# Design review: an antibody Fv against a Bacteroidota nucleotidyl transferase domain protein

The target is a polymerase nucleotidyl transferase domain-containing protein from Bacteroidota.

Target sequence: MIGKELANNIIEVLLPYMPSKIGIFGSYARNENKEGSDLDILISLKKPISLLKLVQLQQTLTDDLGIPVDLVTENSLKNPRLKQFIYHDLVTIYNEEE

Starting Fv, numbered sequentially along the heavy (H:) and light (L:) chains: VH: EVQLVESGGGLVQPGGSLRLSCAASGFTLSSYYIHWVRQAPGKGLEWVARIRASNGNTNYADSVKGRFTISADTSKNTAYLQMNSLRAEDTAVYYCARDRRLIASLTFAYWGQGTLVTVSS VL: DIQMTQSPSSLSASVGDRVTITCRASQDIFALLAWYQQKPGKAPKLLIYSADKLESGVPSRFSGSGSGTDFTLTISSLQPEDFATYYCQQGDSPPVTFGQGTKVEIK

Modelled complex:
Amino acid sequence: MIGKELANNIIEVLLPYMPSKIGIFGSYARNENKEGSDLDILISLKKPISLLKLVQLQQTLTDDLGIPVDLVTENSLKNPRLKQFIYHDLVTIYNEEE
Amino acid sequence: EVQLVESGGGLVQPGGSLRLSCAASGFTLSSYYIHWVRQAPGKGLEWVARIRASNGNTNYADSVKGRFTISADTSKNTAYLQMNSLRAEDTAVYYCARDRRLIASLTFAYWGQGTLVTVSS
Amino acid sequence: DIQMTQSPSSLSASVGDRVTITCRASQDIFALLAWYQQKPGKAPKLLIYSADKLESGVPSRFSGSGSGTDFTLTISSLQPEDFATYYCQQGDSPPVTFGQGTKVEIK
Repeated sequence: MIGKELANNIIEVLLPYMPSKIGIFGSYARNENKEGSDLDILISLKKPISLLKLVQLQQTLTDDLGIPVDLVTENSLKNPRLKQFIYHDLVTIYNEEE
Repeated sequence: EVQLVESGGGLVQPGGSLRLSCAASGFTLSSYYIHWVRQAPGKGLEWVARIRASNGNTNYADSVKGRFTISADTSKNTAYLQMNSLRAEDTAVYYCARDRRLIASLTFAYWGQGTLVTVSS
Repeated sequence: DIQMTQSPSSLSASVGDRVTITCRASQDIFALLAWYQQKPGKAPKLLIYSADKLESGVPSRFSGSGSGTDFTLTISSLQPEDFATYYCQQGDSPPVTFGQGTKVEIK
């Protein structure tokens, strides 16, 4: 579904923040993405990061991948319905316990 | 082969100006952040400025803000550092460096040989 | 600004010694730390990125560790070509900052 090269590039950018998990959701995870679709990424962090740093990471991923990126932290998911939708589609590309 | 070559260093009086060049080869400059890092004689490394030519984003160290301007000419694959209102404490070897790309990266995988700027009366 | 403090400022060692250099950040920088080697008259050379990742072409006797605020560079068995000055550098946010350097000299 997600190409190995794309997944590895995402992991390389995010790994220094010591995530416990990284996953893809939305149209890319469902293989329904089209030109201009956002790449939706869920990151689970062991330590919180600031909103400013999150925006900076999102921009870095967008610049490096050449794809618009929407980077969401697990801690920021307050709406249970949205959380259920995200997890239903979630494709895990990194899990530190594996 | 990735190469960065600095030029334009020399002797200049306090208050003077100098323009450094960083000619890049083996890669397309606009795809990376290009940084300037300096080292005063016998001292450590001090980051000066960066630019990403594709979007024009820049950042400067406080010690040079308002006096130095980083720029790039993508058609010449070259970055520049315009240094104005030079002071004795600006005396250093000036390196240009390229980031490592894909790491949100302020990490410098490639460096030029450096060019010496001496600010002295 | 994030301050980077290296320890020691200098050390003397013999070929074959295990050498350890530490670096402390004034705030949490996660694993966004690089190590560089510099020899007199030369540009710095990247050794370690992301705290513990070895740059291509760098000998395996070099290793890095740490996260958060405390980081270590280790040379497991010092070689003659390793006498140099070493710098840590935080890659978390501008302005980019370096440690003051650690000079490794022959005993």

All structures and binding effects here are computed, so however believable, they remain unmeasured predictions.

1. L:Leu32Ile + L:Ser50Arg. In CDR-L1, L:Leu32 packs against target Pro16 and Tyr17, while L:Ser50 in CDR-L2 grazes Pro16. Predicted affinity falls sharply, and the starting design stays. No reliable binding pose emerges. Either the branching of isoleucine or the bulk of arginine could crowd Pro16.

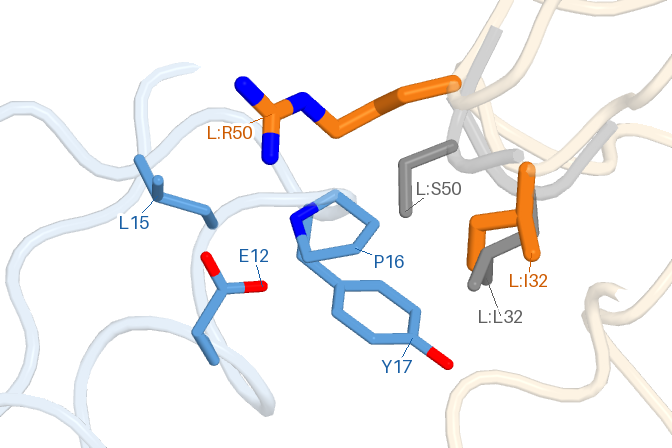
L:Leu32Ile and L:Ser50Arg near target Pro16 and Tyr17, with old side chains gray, new ones orange and target residues blue. Dashes in these pictures mark polar contacts in a single prediction; the text counts only contacts that most of the models share.

2. H:Arg52Ser + H:Arg100Asn. These arginines, in CDR-H2 and CDR-H3, form salt bridges with target Asp64 and Glu12, respectively. Predicted binding is weaker. H:Ser52 only brushes Asp63, and H:Asn100 makes no lasting contact. Removing both positive charges from an acidic surface is the likely cost.

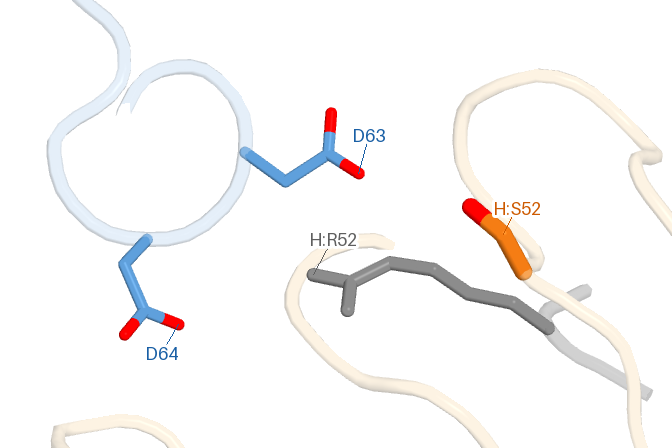
H:Arg52Ser beside target Asp63 and Asp64.

3. H:Leu102Glu + L:Ala31Tyr. H:Leu102 in CDR-H3 rests on target Asn9 and Asp64. L:Ala31 packs on Pro16 and shares a backbone hydrogen bond with it. Predicted affinity is essentially unchanged, and the pair is not kept. H:Glu102 disengages, while L:Tyr31 covers Pro16 and Met18 without the backbone bond. H:Arg100 loses its salt bridge, but H:Tyr33 gains a hydrogen bond to Asp64, so gains and losses may cancel.

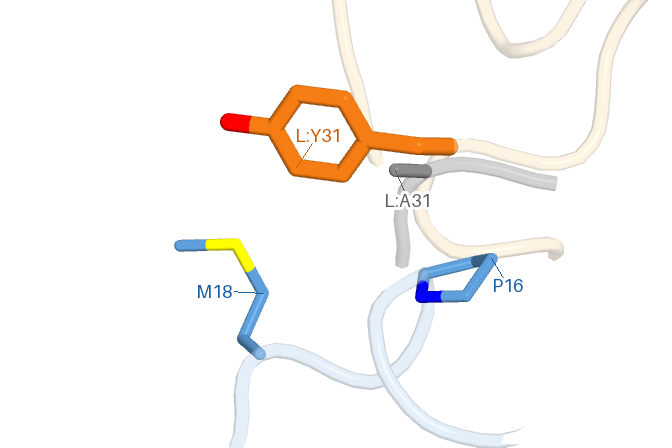
L:Ala31Tyr with target Pro16 and Met18.

4. H:Asn55Asp + L:Leu32Met. H:Asn55 in CDR-H2 lightly touches target Asp63, and L:Leu32 lies on Pro16 and Tyr17. The calculation disfavors the pair. L:Met32 keeps the same partners, while H:Asp55 loses contact and H:Arg52 gains a salt bridge to Asp63. Repulsion between the aspartates, or the greater flexibility of methionine, may be responsible.

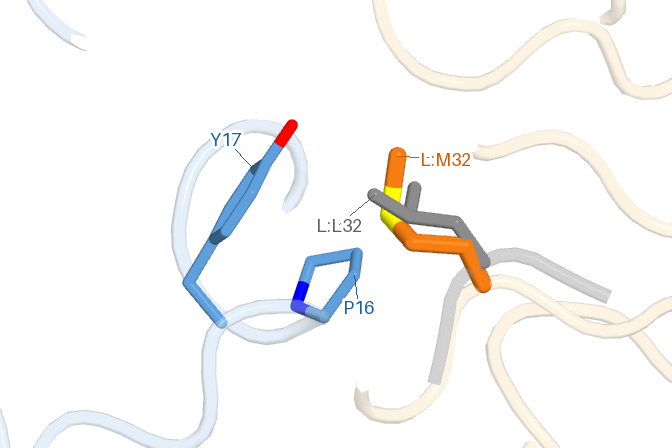
L:Leu32Met against target Pro16 and Tyr17.

5. L:Asp28Glu + L:Phe30Thr + L:Lys53Glu. In CDR-L1, L:Asp28 pairs with target Lys47, and L:Phe30 packs against Tyr17, Met18, Lys47 and Ile49. L:Lys53 in CDR-L2 skims Leu15. The predicted effect is strongly negative, with no dependable pose. Threonine probably covers too little of this largely nonpolar patch, though the lengthened acid or the charge reversal could also matter.

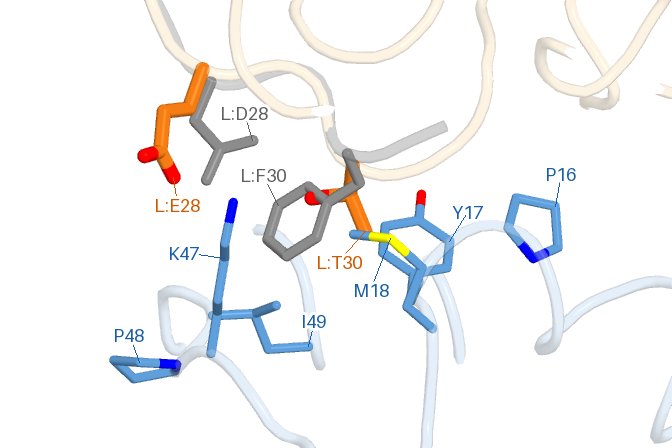
L:Phe30Thr and L:Asp28Glu overlaid on the earlier design's pose, near target Tyr17, Met18, Lys47 and Ile49.

6. H:Leu102Pro + H:Ile103Ala + L:Phe30Leu. H:Leu102 contacts target Asn9 and Asp64, H:Ile103 just reaches Val13, and L:Phe30 covers Tyr17, Met18, Lys47 and Ile49. Predicted affinity rises, making this the best design so far. H:Pro102 retains Asn9, the H:Ala103 backbone hydrogen-bonds to Asp64, and L:Leu30 keeps all but Ile49. H:Arg101 also settles against Asp64. A stiffer, less bulky CDR-H3 may approach the target helix more closely, but no mutation can be credited alone.

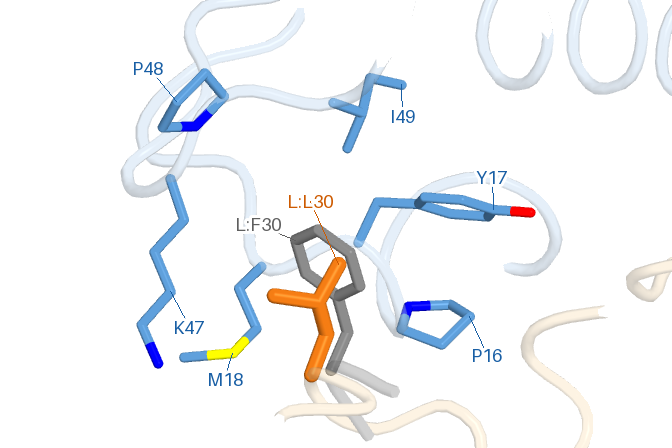
L:Phe30Leu among target Tyr17, Met18, Lys47 and Ile49.

7. H:Pro102Asp + L:Asp28Glu. H:Pro102 sits against target Asn9, and L:Asp28 bridges to Lys47. Predicted binding is much weaker, and the model finds no convincing pose. Aspartate removes the proline's constraint and adds charge near target acids. However, glutamate at H:102 was tolerated in trial 3, and L:Asp28Glu recurs from trial 5, so the cause is uncertain.

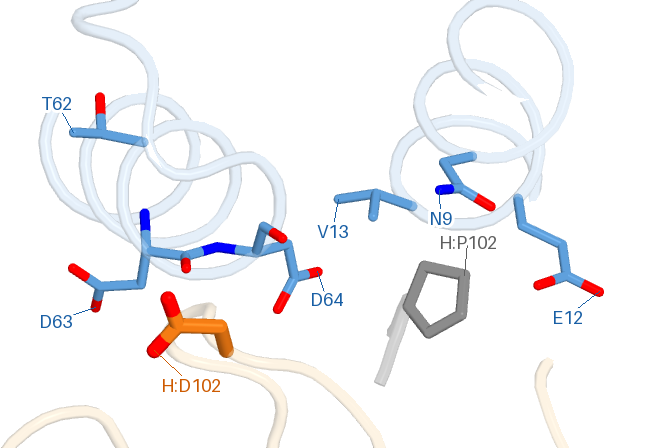
H:Pro102Asp overlaid on the earlier design's pose, near target Asn9, Glu12, Asp63 and Asp64.

8. H:Arg100Lys + L:Leu32Phe. H:Arg100 forms a salt bridge with target Glu12, and L:Leu32 packs on Pro16 and Tyr17. The calculation favors this pair, and both mutations are carried forward. H:Lys100 only grazes Glu12, but H:Arg101 now packs against Glu12 and hydrogen-bonds to Asn9, which H:Pro102 releases. L:Phe32 keeps both partners. Its flat ring may fit the proline and tyrosine rings better, though the CDR-H3 rearrangement could equally explain the gain.

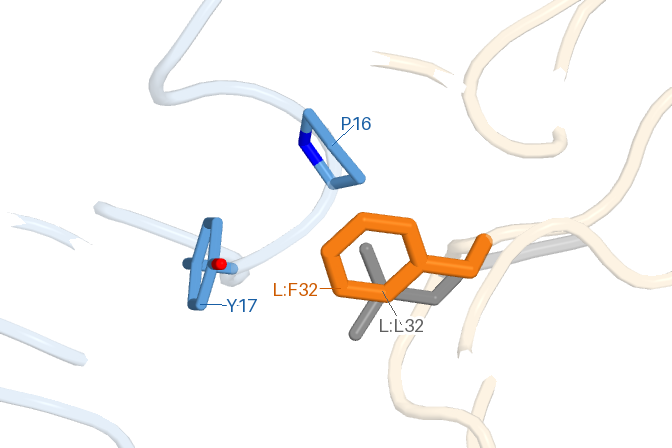
L:Leu32Phe against target Pro16 and Tyr17.

9. H:Arg52Lys + H:Lys100Tyr + L:Asp28Gln. The heavy-chain residues lightly touch target Asp63 and Glu12, respectively, while L:Asp28 pairs with Lys47. Predicted affinity falls. H:Lys52 loses contact, H:Tyr100 stays marginal, and L:Gln28 merely brushes Lys47. H:Arg101 gains a salt bridge to Glu12, but H:Ala103 leaves Asp63 and L:Tyr49 leaves Glu12. The loss may be spread over several sites.

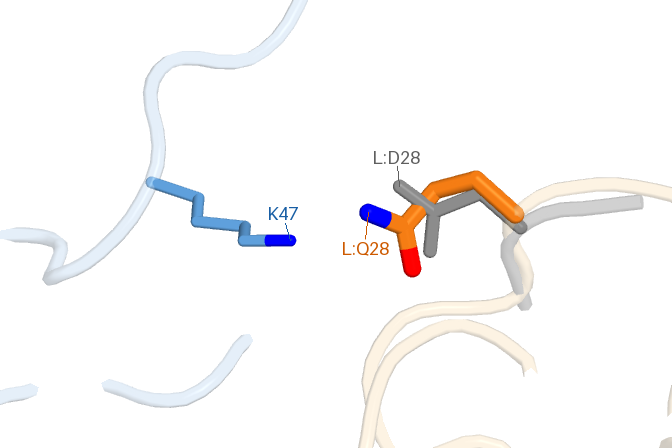
L:Asp28Gln beside target Lys47.

10. H:Leu106Pro + L:Pro94Leu. Neither residue, in CDR-H3 and CDR-L3 respectively, has a steady contact with the target. Predicted binding is stronger, and this becomes the best design so far. The replacements make no steady contact either, but the H:Ala104 backbone gains a hydrogen bond to target Asp64, while H:Arg101 leaves Val13 and L:Tyr49 loses packing on Glu12. The benefit is probably indirect, through loop shape.

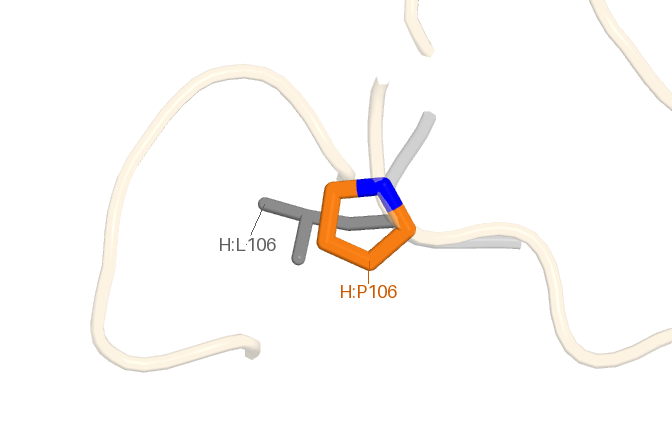
H:Leu106Pro, with no target residue near enough to draw.

11. L:Asp28Glu + L:Phe32Tyr. L:Asp28 bridges to target Lys47, and L:Phe32 lies against Pro16 and Tyr17. The pair is strongly disfavored by the calculation and yields no trustworthy pose. The added hydroxyl may be hard to bury. Yet L:Asp28Glu has accompanied a lost pose at each appearance, making it suspect even though it is never tested alone.

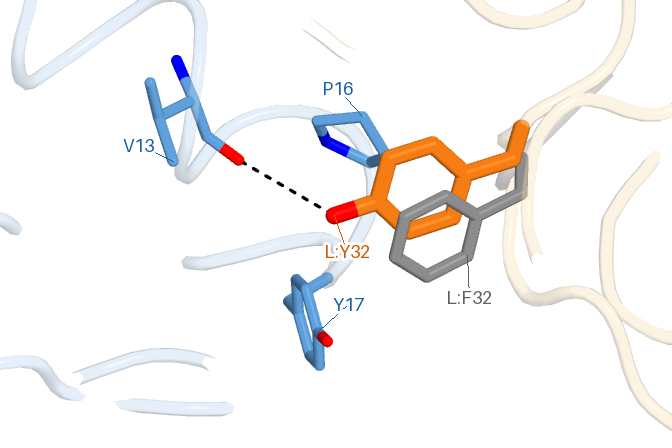
L:Phe32Tyr near target Val13, Pro16 and Tyr17.

12. H:Arg52Asn + L:Ala31Met. H:Arg52 grazes target Asp63, and L:Ala31 holds Pro16 through packing and a backbone hydrogen bond. Predicted affinity falls steeply. The pose shifts, with H:Asn52 hydrogen-bonding to the backbone of Asp63 and Asp64, and H:Arg50 bridging to Asp63. L:Met31 hardly reaches Pro16, and H:Arg101 loses its hold on Asn9 and its packing on Asp64. The new polar contacts apparently cannot replace the old ones. Bulk at L:31 is an incomplete explanation, since tyrosine was tolerated in trial 3.

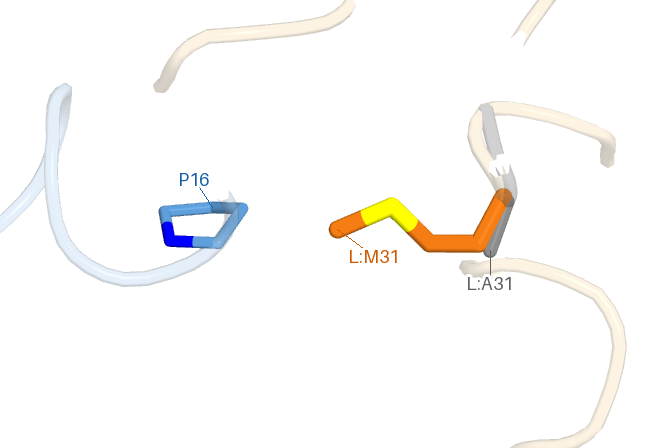
L:Ala31Met near target Pro16, with the old binder overlaid on the new pose.

13. H:Pro102His + H:Ala103Ser + L:Leu30Gln. At this stage H:Pro102 packs on target Asp64, and H:Ala103 touches Asp63 and Asp64, bonding to the latter through its backbone. L:Leu30 contacts Tyr17, Met18 and Lys53 of the target. The predicted effect is large and negative. Both new heavy-chain residues make backbone hydrogen bonds to Asp64, but H:Ala104 loses its own, along with its Val13 packing. L:Gln30 retains only Met18, and L:Asp92 loses its salt bridge to target Lys53. Polar side chains seem to loosen both regions.

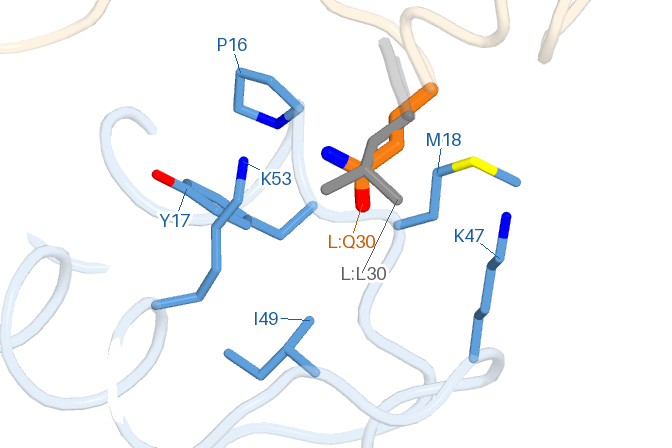
L:Leu30Gln near target Tyr17, Met18 and Lys53.

14. L:Leu30Met + L:Ser50Phe + L:Asp92Gln. L:Leu30 packs on target Tyr17, Met18 and Lys53, L:Ser50 sits on Leu15 and Pro16, and L:Asp92 in CDR-L3 pairs with target Lys53. Predicted binding weakens. L:Met30 keeps Tyr17 and Met18, while L:Gln92 only skims target Lys53. L:Phe50 adds contact with Glu12, but L:Lys53 comes off Leu15. The lost salt bridge and crowding at L:50 are both plausible causes.

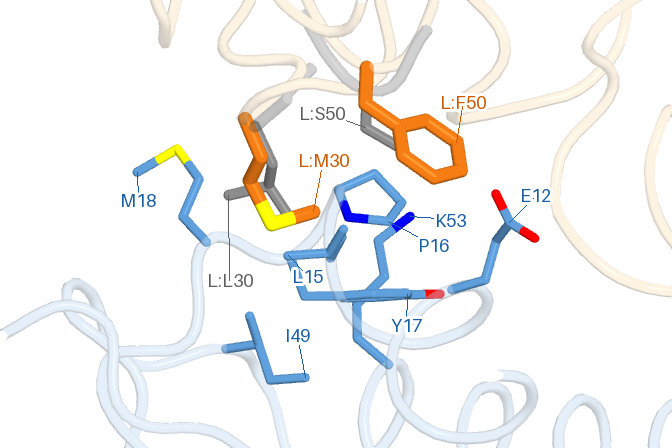
L:Leu30Met and L:Ser50Phe near target Glu12, Leu15, Pro16, Tyr17 and Met18.

15. L:Asp28Tyr + L:Leu30Met. L:Asp28 bridges to target Lys47, and L:Leu30 contacts Tyr17, Met18 and Lys53. Predicted affinity holds about level, and the pair is not adopted. L:Tyr28 brushes Met18 and Lys47, while L:Met30 keeps all of leucine's partners. The Lys47 salt bridge appears dispensable here, and methionine's acceptable fit points toward the other mutations in trial 14.

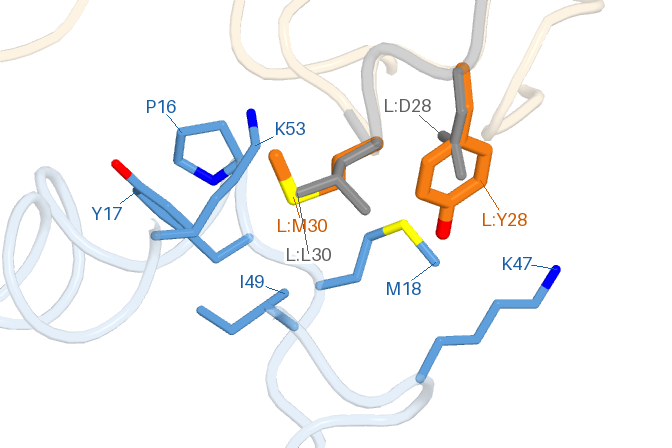
L:Leu30Met and L:Asp28Tyr near target Tyr17, Met18, Lys47 and Lys53.

16. H:Ala103Ser + L:Leu30Gln. H:Ala103 packs on target Asp63 and Asp64 and makes a backbone bond to Asp64, while L:Leu30 touches Tyr17, Met18 and Lys53. Predicted binding is far weaker. H:Ser103 keeps only its Asp64 packing, L:Gln30 keeps only Met18, and H:Ala104 again loses its Val13 packing and Asp64 bond. The drop in trial 13 therefore does not require histidine at H:102. One or both of these polar replacements likely spoils the close packing.

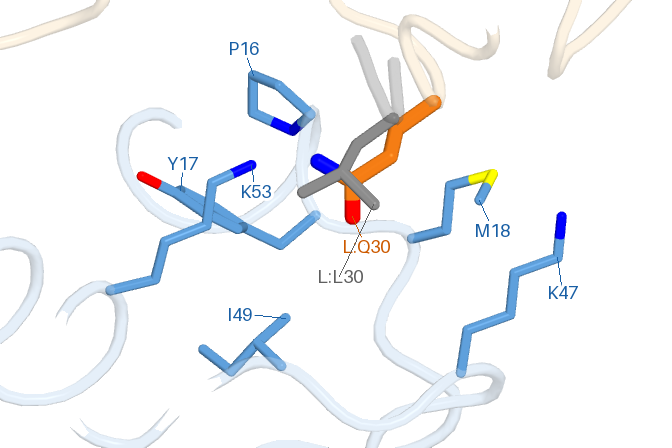
L:Leu30Gln beside target Tyr17, Met18 and Lys53.

17. L:Leu30Thr + L:Phe32Met + L:Ser50Gly. Between them, these residues cover target Leu15 through Met18, and L:Leu30 also reaches target Lys53. The calculation heavily disfavors the set, and no credible pose remains. Shortening L:30, removing the ring at L:32 and deleting the L:50 side chain probably strips away too much packing.

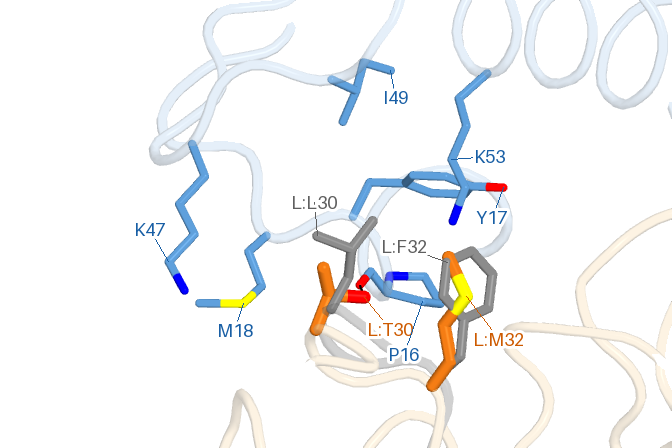
L:Leu30Thr and L:Phe32Met near target Pro16, Tyr17 and Met18.

The best design overall comes from trial 10, and its predicted binding is much stronger than that of the start. It carries H:Arg100Lys + H:Leu102Pro + H:Ile103Ala + H:Leu106Pro + L:Phe30Leu + L:Leu32Phe + L:Pro94Leu.

Final sequence: VH: EVQLVESGGGLVQPGGSLRLSCAASGFTLSSYYIHWVRQAPGKGLEWVARIRASNGNTNYADSVKGRFTISADTSKNTAYLQMNSLRAEDTAVYYCARDKRPAASPTFAYWGQGTLVTVSS VL: DIQMTQSPSSLSASVGDRVTITCRASQDILAFLAWYQQKPGKAPKLLIYSADKLESGVPSRFSGSGSGTDFTLTISSLQPEDFATYYCQQGDSLPVTFGQGTKVEIK

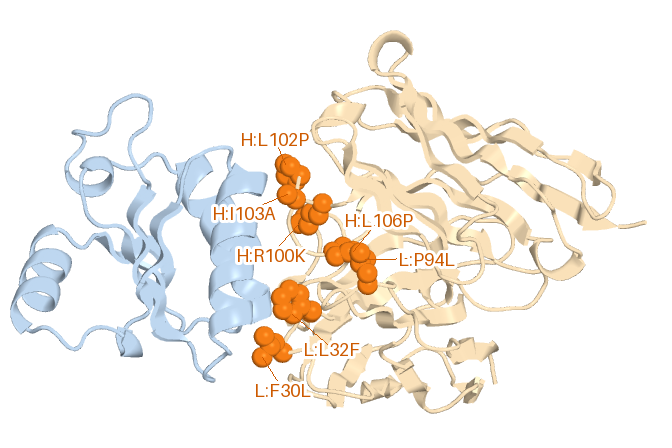
The whole final complex, with the target pale blue, the binder pale orange and side chains that differ from the start as orange spheres.

On target Leu15 through Met18, the predictions favor nonpolar cover from the light chain: leucine or methionine at L:30, phenylalanine at L:32, and small residues at L:31 and L:50, with L:Ala31 keeping its backbone bond to Pro16. Around this patch, L:Tyr49 hydrogen-bonds to Glu12 and L:Asp92 pairs with target Lys53. The salt bridge from L:Asp28 to Lys47 seems less essential.

At target Asn9, Glu12, Val13, Asp63 and Asp64, the predictions favor a close-fitting CDR-H3. H:Arg101 hydrogen-bonds to Asn9 and forms a salt bridge with Asp64, H:Pro102 packs on Asp64, and the small H:Ala103 and H:Ala104 offer it their backbones, perhaps helped by residues outside the interface.

The calculations argue against glutamate at L:28, threonine or glutamine at L:30, serine at H:103, replacing H:Arg52 or L:Ser50, and adding acids beside the target's acidic patch. Since every trial combines mutations, these preferences are inferred from combinations.